The target was a GYD family protein: MKYICLMKFRKKPTREMISQNLEWIEKDKKMGVKIDAIYWTLGRYDAVVIFDAPDEKTAMRMGLERAENLSAETMVAIPAEEARRLVE

The starting binder was a nanobody (VHH), numbered sequentially along its chain: QVQLVESGGGLVQAGGSLRLSCAASGSTSSIKLMGWYRQAPGKQRDFLAVIDRDGSANYADSVKGRFTISRDNAKNTAYLQMNSLKVEDTAVYYCAADDGSDSIGWYWGQGTQVTVSS

Modelled complex:
Amino acid sequence: MKYICLMKFRKKPTREMISQNLEWIEKDKKMGVKIDAIYWTLGRYDAVVIFDAPDEKTAMRMGLERAENLSAETMVAIPAEEARRLVE
Amino acid sequence: QVQLVESGGGLVQAGGSLRLSCAASGSTSSIKLMGWYRQAPGKQRDFLAVIDRDGSANYADSVKGRFTISRDNAKNTAYLQMNSLKVEDTAVYYCAADDGSDSIGWYWGQGTQVTVSS
Repeated sequence: MKYICLMKFRKKPTREMISQNLEWIEKDKKMGVKIDAIYWTLGRYDAVVIFDAPDEKTAMRMGLERAENLSAETMVAIPAEEARRLVE
Repeated sequence: QVQLVESGGGLVQAGGSLRLSCAASGSTSSIKLMGWYRQAPGKQRDFLAVIDRDGSANYADSVKGRFTISRDNAKNTAYLQMNSLKVEDTAVYYCAADDGSDSIGWYWGQGTQVTVSS
């Protein structure tokens, strides 16, 4: 299932926070997460991540692991072609 | 820099078994994870299984007990043993590899067709 996550930093990122996140990414991959894109962004949000996860519990765990340092809005996403078939 | 080639796909009767192989070439010493995904017509690509260098594996719930992932680190090859195949297992099966050097650095094979007939 595809997810899109919009993130804000709760505090200024440090070297230690970056290293911890790399370790979490390795753990996520072992749980079947595939990250398609990561961008640090200007404006209302600080980063966006596009990823696949096996289920919603895995996607939720990713947010909970990071909650001390990041606030996250995670959205379930469906490709536009697939979504159009739902309204035929 | 890493190329993945799947083999072992084909036509099989429901209830049957099939073993897929994925050979990696190129900069293979950097590969940490190898895994399998599948995509049925009109559906998104689905996770099946992933295996670390130490043999630790994780499976999608839909295939636990039926599918087994393994790897031979010396040959840089991952395997997917598929038992008790069902018609709904019909899909293109993709091998994937991650070298751990980049959060987005997944390599993909071209895919191999598996067709399960009733």

The site ran from a target helix bearing Leu22, Ile25, Glu26, Lys29, Lys30 and Met31, through a loop at Gly32 and Val33, into a strand from Lys34 to Ile38, with Asp52 and Asp55 nearby. The binder's CDR2 faced Lys30, while its CDR3 met Lys29 and the strand. Nothing was tested at the bench, so all structures and binding effects here were computed.

## Candidate 1

D98S was modeled and appeared to impair binding. The binder's CDR3 Asp98 had formed a salt bridge with target Lys29. Neutral serine cannot pair charges, which may explain why the complex could not be placed reliably.

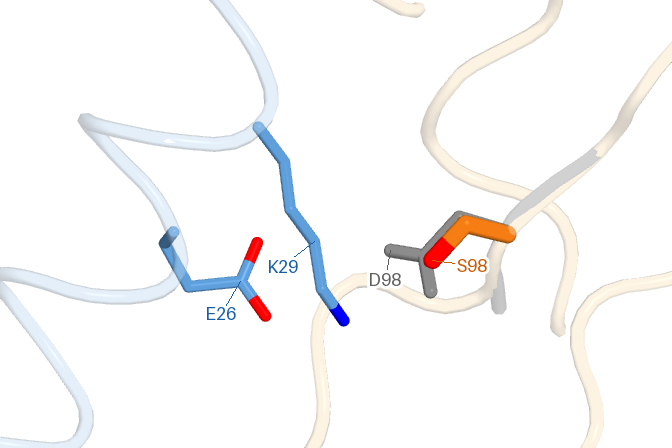
D98S overlaid on the parent pose near target Glu26 and Lys29, with the old side chain gray, the new one orange and target residues blue. Dashes in these pictures mark polar contacts in a single prediction; some don't hold up in repeat predictions, and the text doesn't count them.

## Candidate 2

The predicted verdict on N58E with I104Y was an impaired binder. In CDR2, Asn58 had hydrogen-bonded to the backbone of target Lys30; in CDR3, Ile104 had rested against target Ile35, Ala37 and Ile38. The new pose was uncertain. Glutamate's lack of a donor group or tyrosine's bulk could have been responsible.

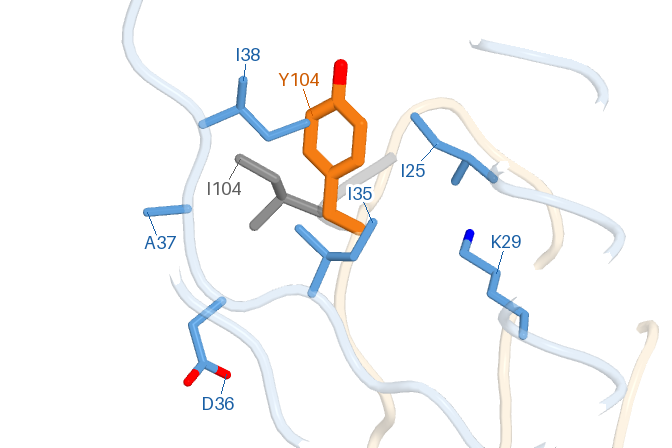
I104Y beside target Ile35, Ala37 and Ile38.

## Candidate 3

S103N with I104L produced weaker predicted binding. Binder Ser103 had touched target Ile25, beside Ile104 on the hydrophobic strand patch. No dependable pose emerged. Both mutations altered side-chain shape, perhaps spoiling a close fit.

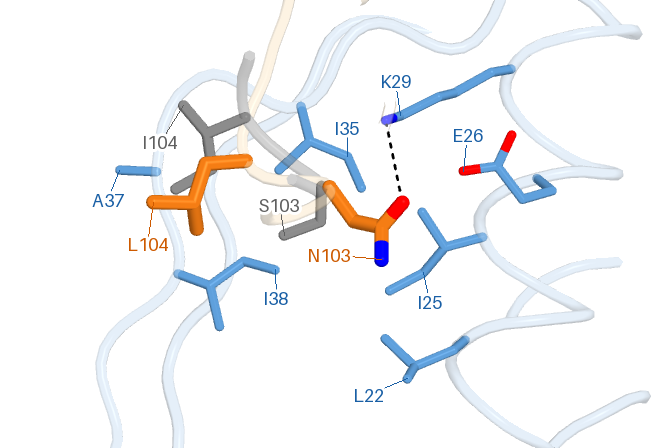
S103N and I104L near target Ile25, Ile35 and Ile38.

## Candidate 4

With V50E, the binder was expected to bind less tightly. CDR2 Val50 had lain against target Lys30, and the variant's placement was unclear. Although glutamate complements lysine in charge, this position probably met the lysine's hydrocarbon stem, where a carboxylate would be costly to bury.

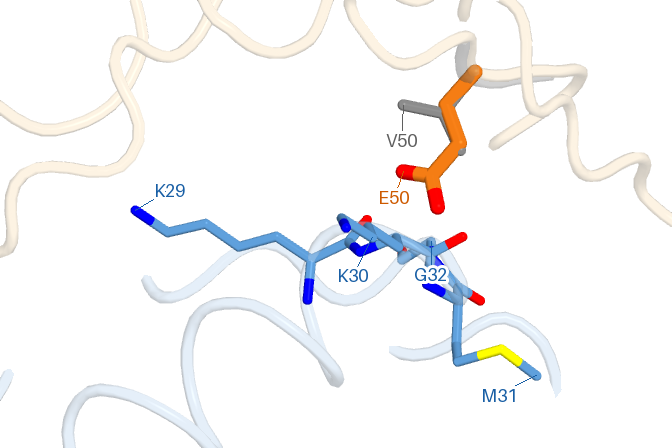
V50E overlaid on the parent pose near target Lys29, Lys30 and Met31.

## Candidate 5

For D102H with W106Y, the model expected binding to fall. In CDR3, the Asp102 backbone had hydrogen-bonded to target Lys29, and Trp106 had covered target Lys29 and Lys34. The pose became unreliable, possibly through losing either the negative charge or the broad ring.

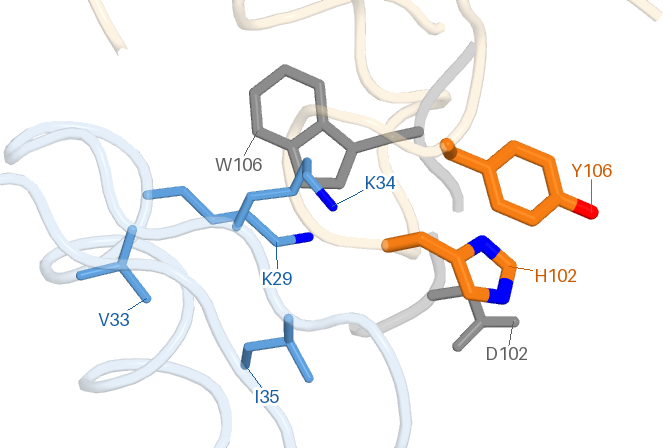
D102H and W106Y overlaid on the parent pose near target Lys29 and Lys34.

## Candidate 6

V50A appeared in the model to enhance binding. Alanine kept the contact with target Lys30, and binder Ser56 gained hydrogen bonds to that lysine. Framework Phe47 traded target Pro54 for Met31. The smaller nonpolar side chain plausibly let CDR2 settle closer. This candidate became the parent sequence.

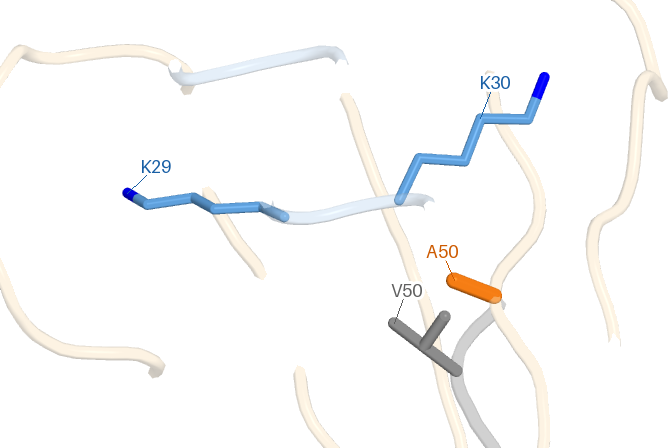
V50A beside target Lys29 and Lys30.

## Candidate 7

For D98N with S103R, the computed verdict was a greatly impaired binder. Binder Asp98 had paired with target Lys29, despite lying near the like-charged Glu26, and the Ser103 backbone had bonded to the same lysine. Removing an acid and adding a base probably suited this lysine-rich surface poorly, though no trustworthy pose showed how.

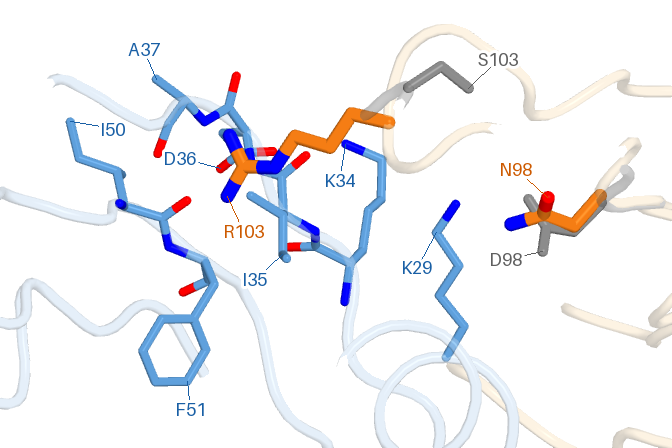
D98N and S103R overlaid on the parent pose near target Lys29, Lys34 and Asp36.

## Candidate 8

A57L with G100P gave much weaker predicted binding. CDR2 Ala57 had only grazed target Lys30, while the backbone of CDR3 Gly100 had hydrogen-bonded to target Glu26. The variant's position was unresolved. Proline restricts the backbone and lacks an amide hydrogen, but the larger leucine could also have contributed.

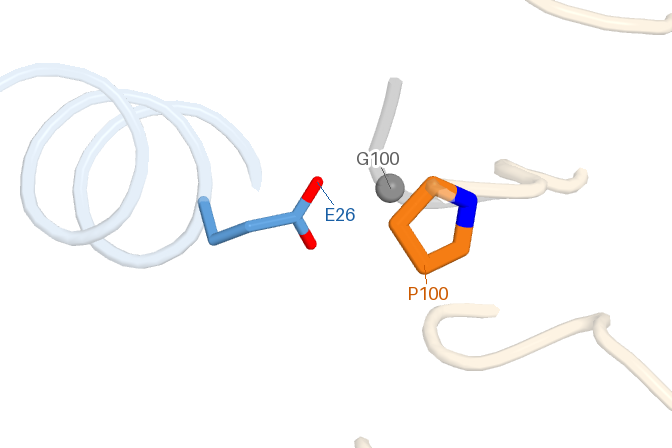
G100P overlaid on the parent pose near target Glu26.

## Candidate 9

With D102I, the binder was expected to bind far less tightly. Binder Asp102 had no persistent target contact in this parent and the variant had no reliable pose, so contacts did not explain the result. Aspartate may have supported the loop's shape or overall charge.

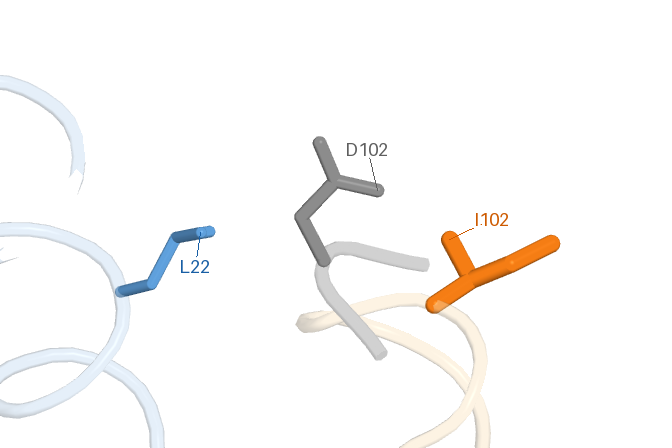
D102I overlaid on the parent pose near target Leu22.

## Candidate 10

For A50E with D102V, the model expected binding to fall sharply. Binder Ala50 had touched target Lys30, whereas Asp102 had no stable partner. The complex was poorly defined. Both mutations echoed earlier single losses: an acid at position 50 and a branched hydrophobe at 102.

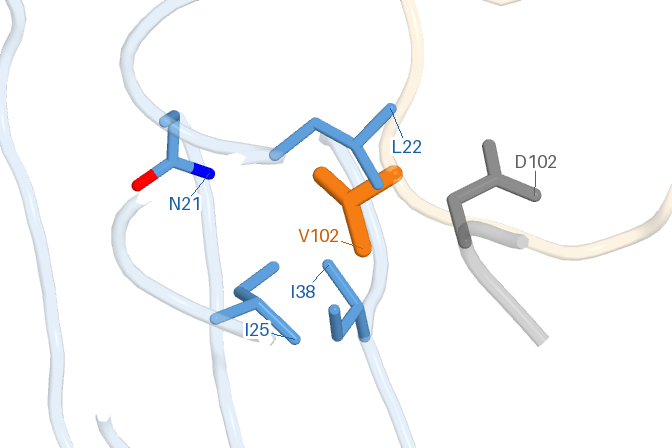
D102V near target Leu22, Ile25 and Ile38.

## Candidate 11

When modeled, L33A with S103L appeared to impair binding severely. CDR1 Leu33 had spanned target Lys29 and Lys30, and the Ser103 backbone had bonded to Lys29. No convincing pose remained. Alanine may have left the lysine stems uncovered, or leucine may have disturbed CDR3.

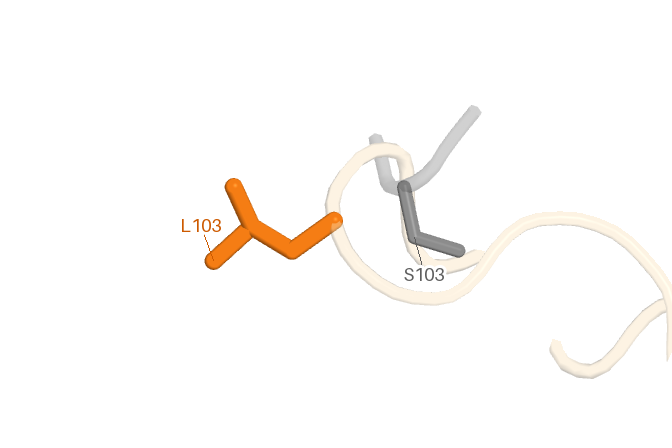
S103L overlaid on the parent pose, with no target residue close enough to draw.

## Candidate 12

The predicted verdict on A57P with I104V was an improved binder. Like alanine, Pro57 only brushed target Lys30. Val104 kept target Ile35 and Asp36 but lost Ala37, and binder Asp52 gained close contact with Lys30. A stiffer CDR2 or a more compact CDR3 could have helped. Both mutations entered the parent sequence.

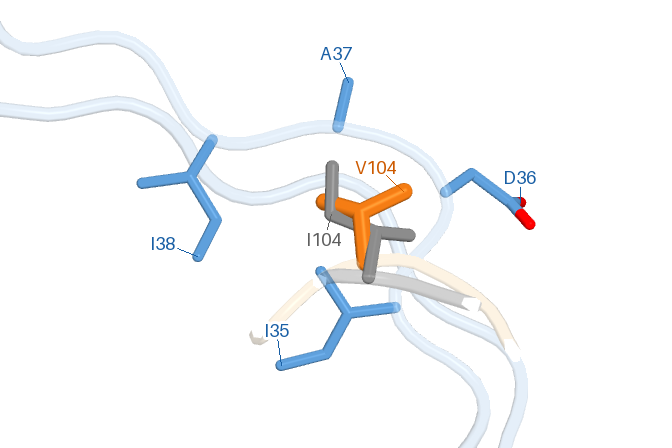
I104V beside target Ile35, Asp36, Ala37 and Ile38.

## Candidate 13

N58S with S103K produced far weaker predicted binding. Binder Asn58 had bonded to the target Lys30 backbone and touched Met31, while Ser103 had met target Ile25. The pose was uncertain. Serine may have been too short for that bond, or the added lysine repelled by the target's own.

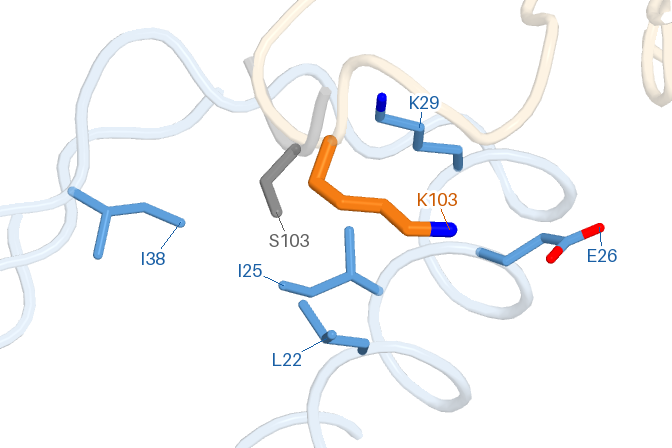
S103K near target Ile25, Glu26 and Lys29.

## Candidate 14

With G105L and W106I, the binder was expected to bind much less tightly. The backbone of CDR3 Gly105 had hydrogen-bonded to target Lys29, and Trp106 had lain against that residue. The variant could not be placed with confidence. Losing the flat tryptophan ring was a plausible cause, inseparable here from adding leucine.

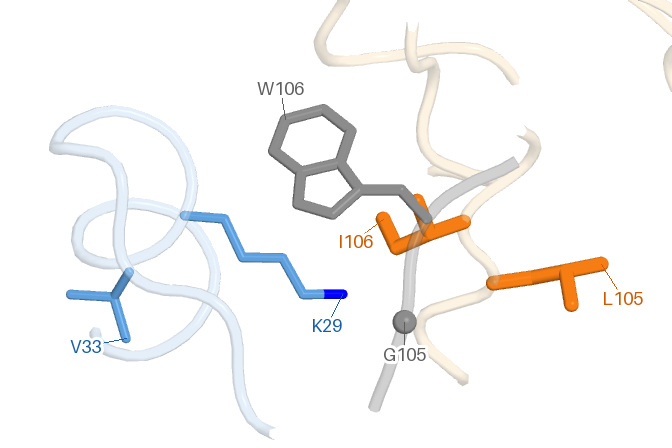
G105L and W106I overlaid on the parent pose near target Lys29 and Val33.

## Candidate 15

For K32R with G105W, the model expected binding to fall. In CDR1, Arg32 preserved the lysine's salt bridge with target Glu26. Trp105 exchanged glycine's backbone bond to target Lys29 for contact with Lys29 and Lys34 and a hydrogen bond to the Val33 backbone. However, binder Trp106 lost its contact with Lys29, and binder Asp52 its packing against Lys30. The new ring may have displaced useful interactions.

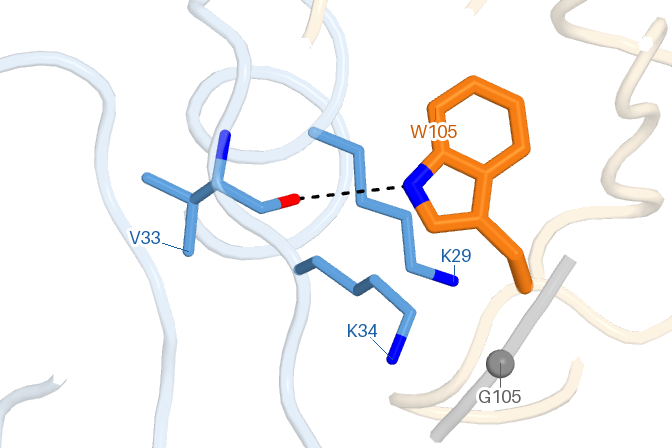
G105W beside target Lys29, Val33 and Lys34.

## Candidate 16

D98W with G105Q appeared to impair modeled binding greatly. Binder Asp98 had supplied a salt bridge to target Lys29, and Gly105 a backbone bond. No reliable pose was found. The result fitted the earlier cost of removing that acid, leaving glutamine's effect unknown.

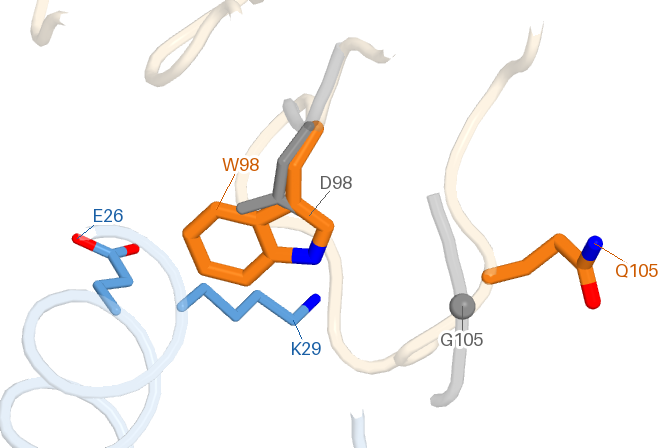
D98W and G105Q overlaid on the parent pose near target Glu26 and Lys29.

## Candidate 17

For S56D with G105Y, the computed verdict was a greatly improved binder. CDR2 Asp56 kept the backbone bond to target Lys30 but lost serine's side-chain bond. Tyr105 retained the backbone bond to target Lys29 and added contact with Ile35 and Asp36, where tryptophan had instead met Val33 and Lys34.

Binder Val104 gained a backbone bond to Lys29 and contact with target Ile38, and framework Tyr37 reached target Lys34. Binder Asp102 lost its bond to Lys29, and Ser103 its contact with target Ile25. Broader strand coverage and extra negative charge may both have helped, and both mutations were kept.

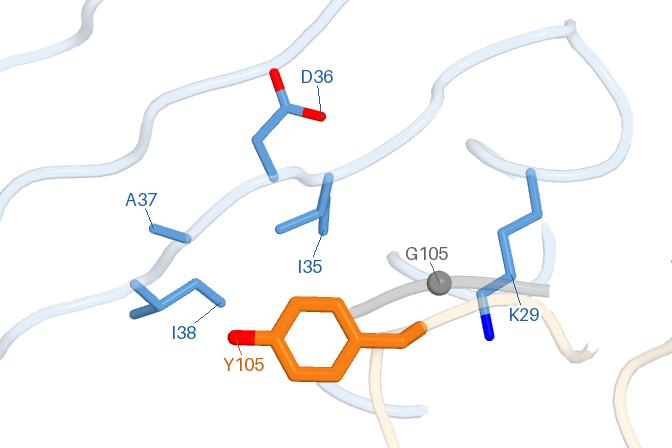
G105Y beside target Lys29, Ile35 and Asp36.

## The final design

Candidate 17 was the best overall, carrying V50A, S56D, A57P, I104V and G105Y. It had a confidently modeled interface and far stronger predicted binding than the start.

Its sequence was: QVQLVESGGGLVQAGGSLRLSCAASGSTSSIKLMGWYRQAPGKQRDFLAAIDRDGDPNYADSVKGRFTISRDNAKNTAYLQMNSLKVEDTAVYYCAADDGSDSVYWYWGQGTQVTVSS

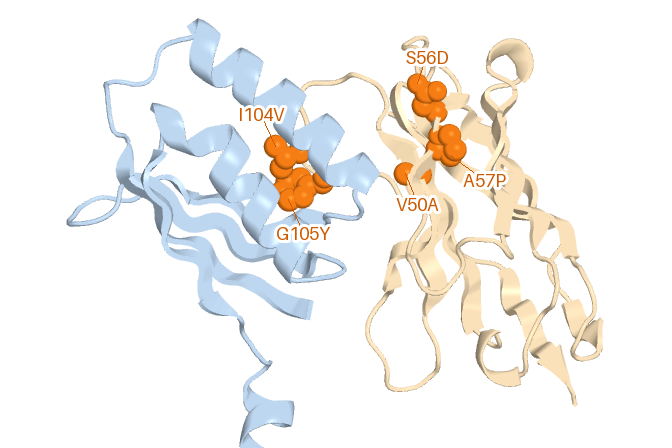
The final complex, with the target pale blue, the binder pale orange and the mutated side chains as orange spheres.

## What the target wants

The predictions favored a binder built around target Lys29 and Lys30. Binder Asp98 and Asp52 paired with their charges, while Leu33, Ala50 and Trp106 offered nonpolar surfaces suited to their stems. The binder backbone at 103 to 105 hydrogen-bonded to Lys29, and Asp56 and Asn58 bonded to Lys30. Framework Tyr37, Phe47 and Trp108 covered the target between Met31 and Lys34.

Single mutations gave the firmest guidance: a small nonpolar residue at binder position 50 rather than glutamate, and aspartate at 98 and 102 rather than serine and isoleucine, respectively. Paired mutations suggested compact valine at 104 and tyrosine at 105 against the target's strand. With the same uncertainty over credit, they argued against enlarging Ser103, shrinking Leu33, putting proline at 100 or tryptophan at 105, and replacing Asn58 or Trp106.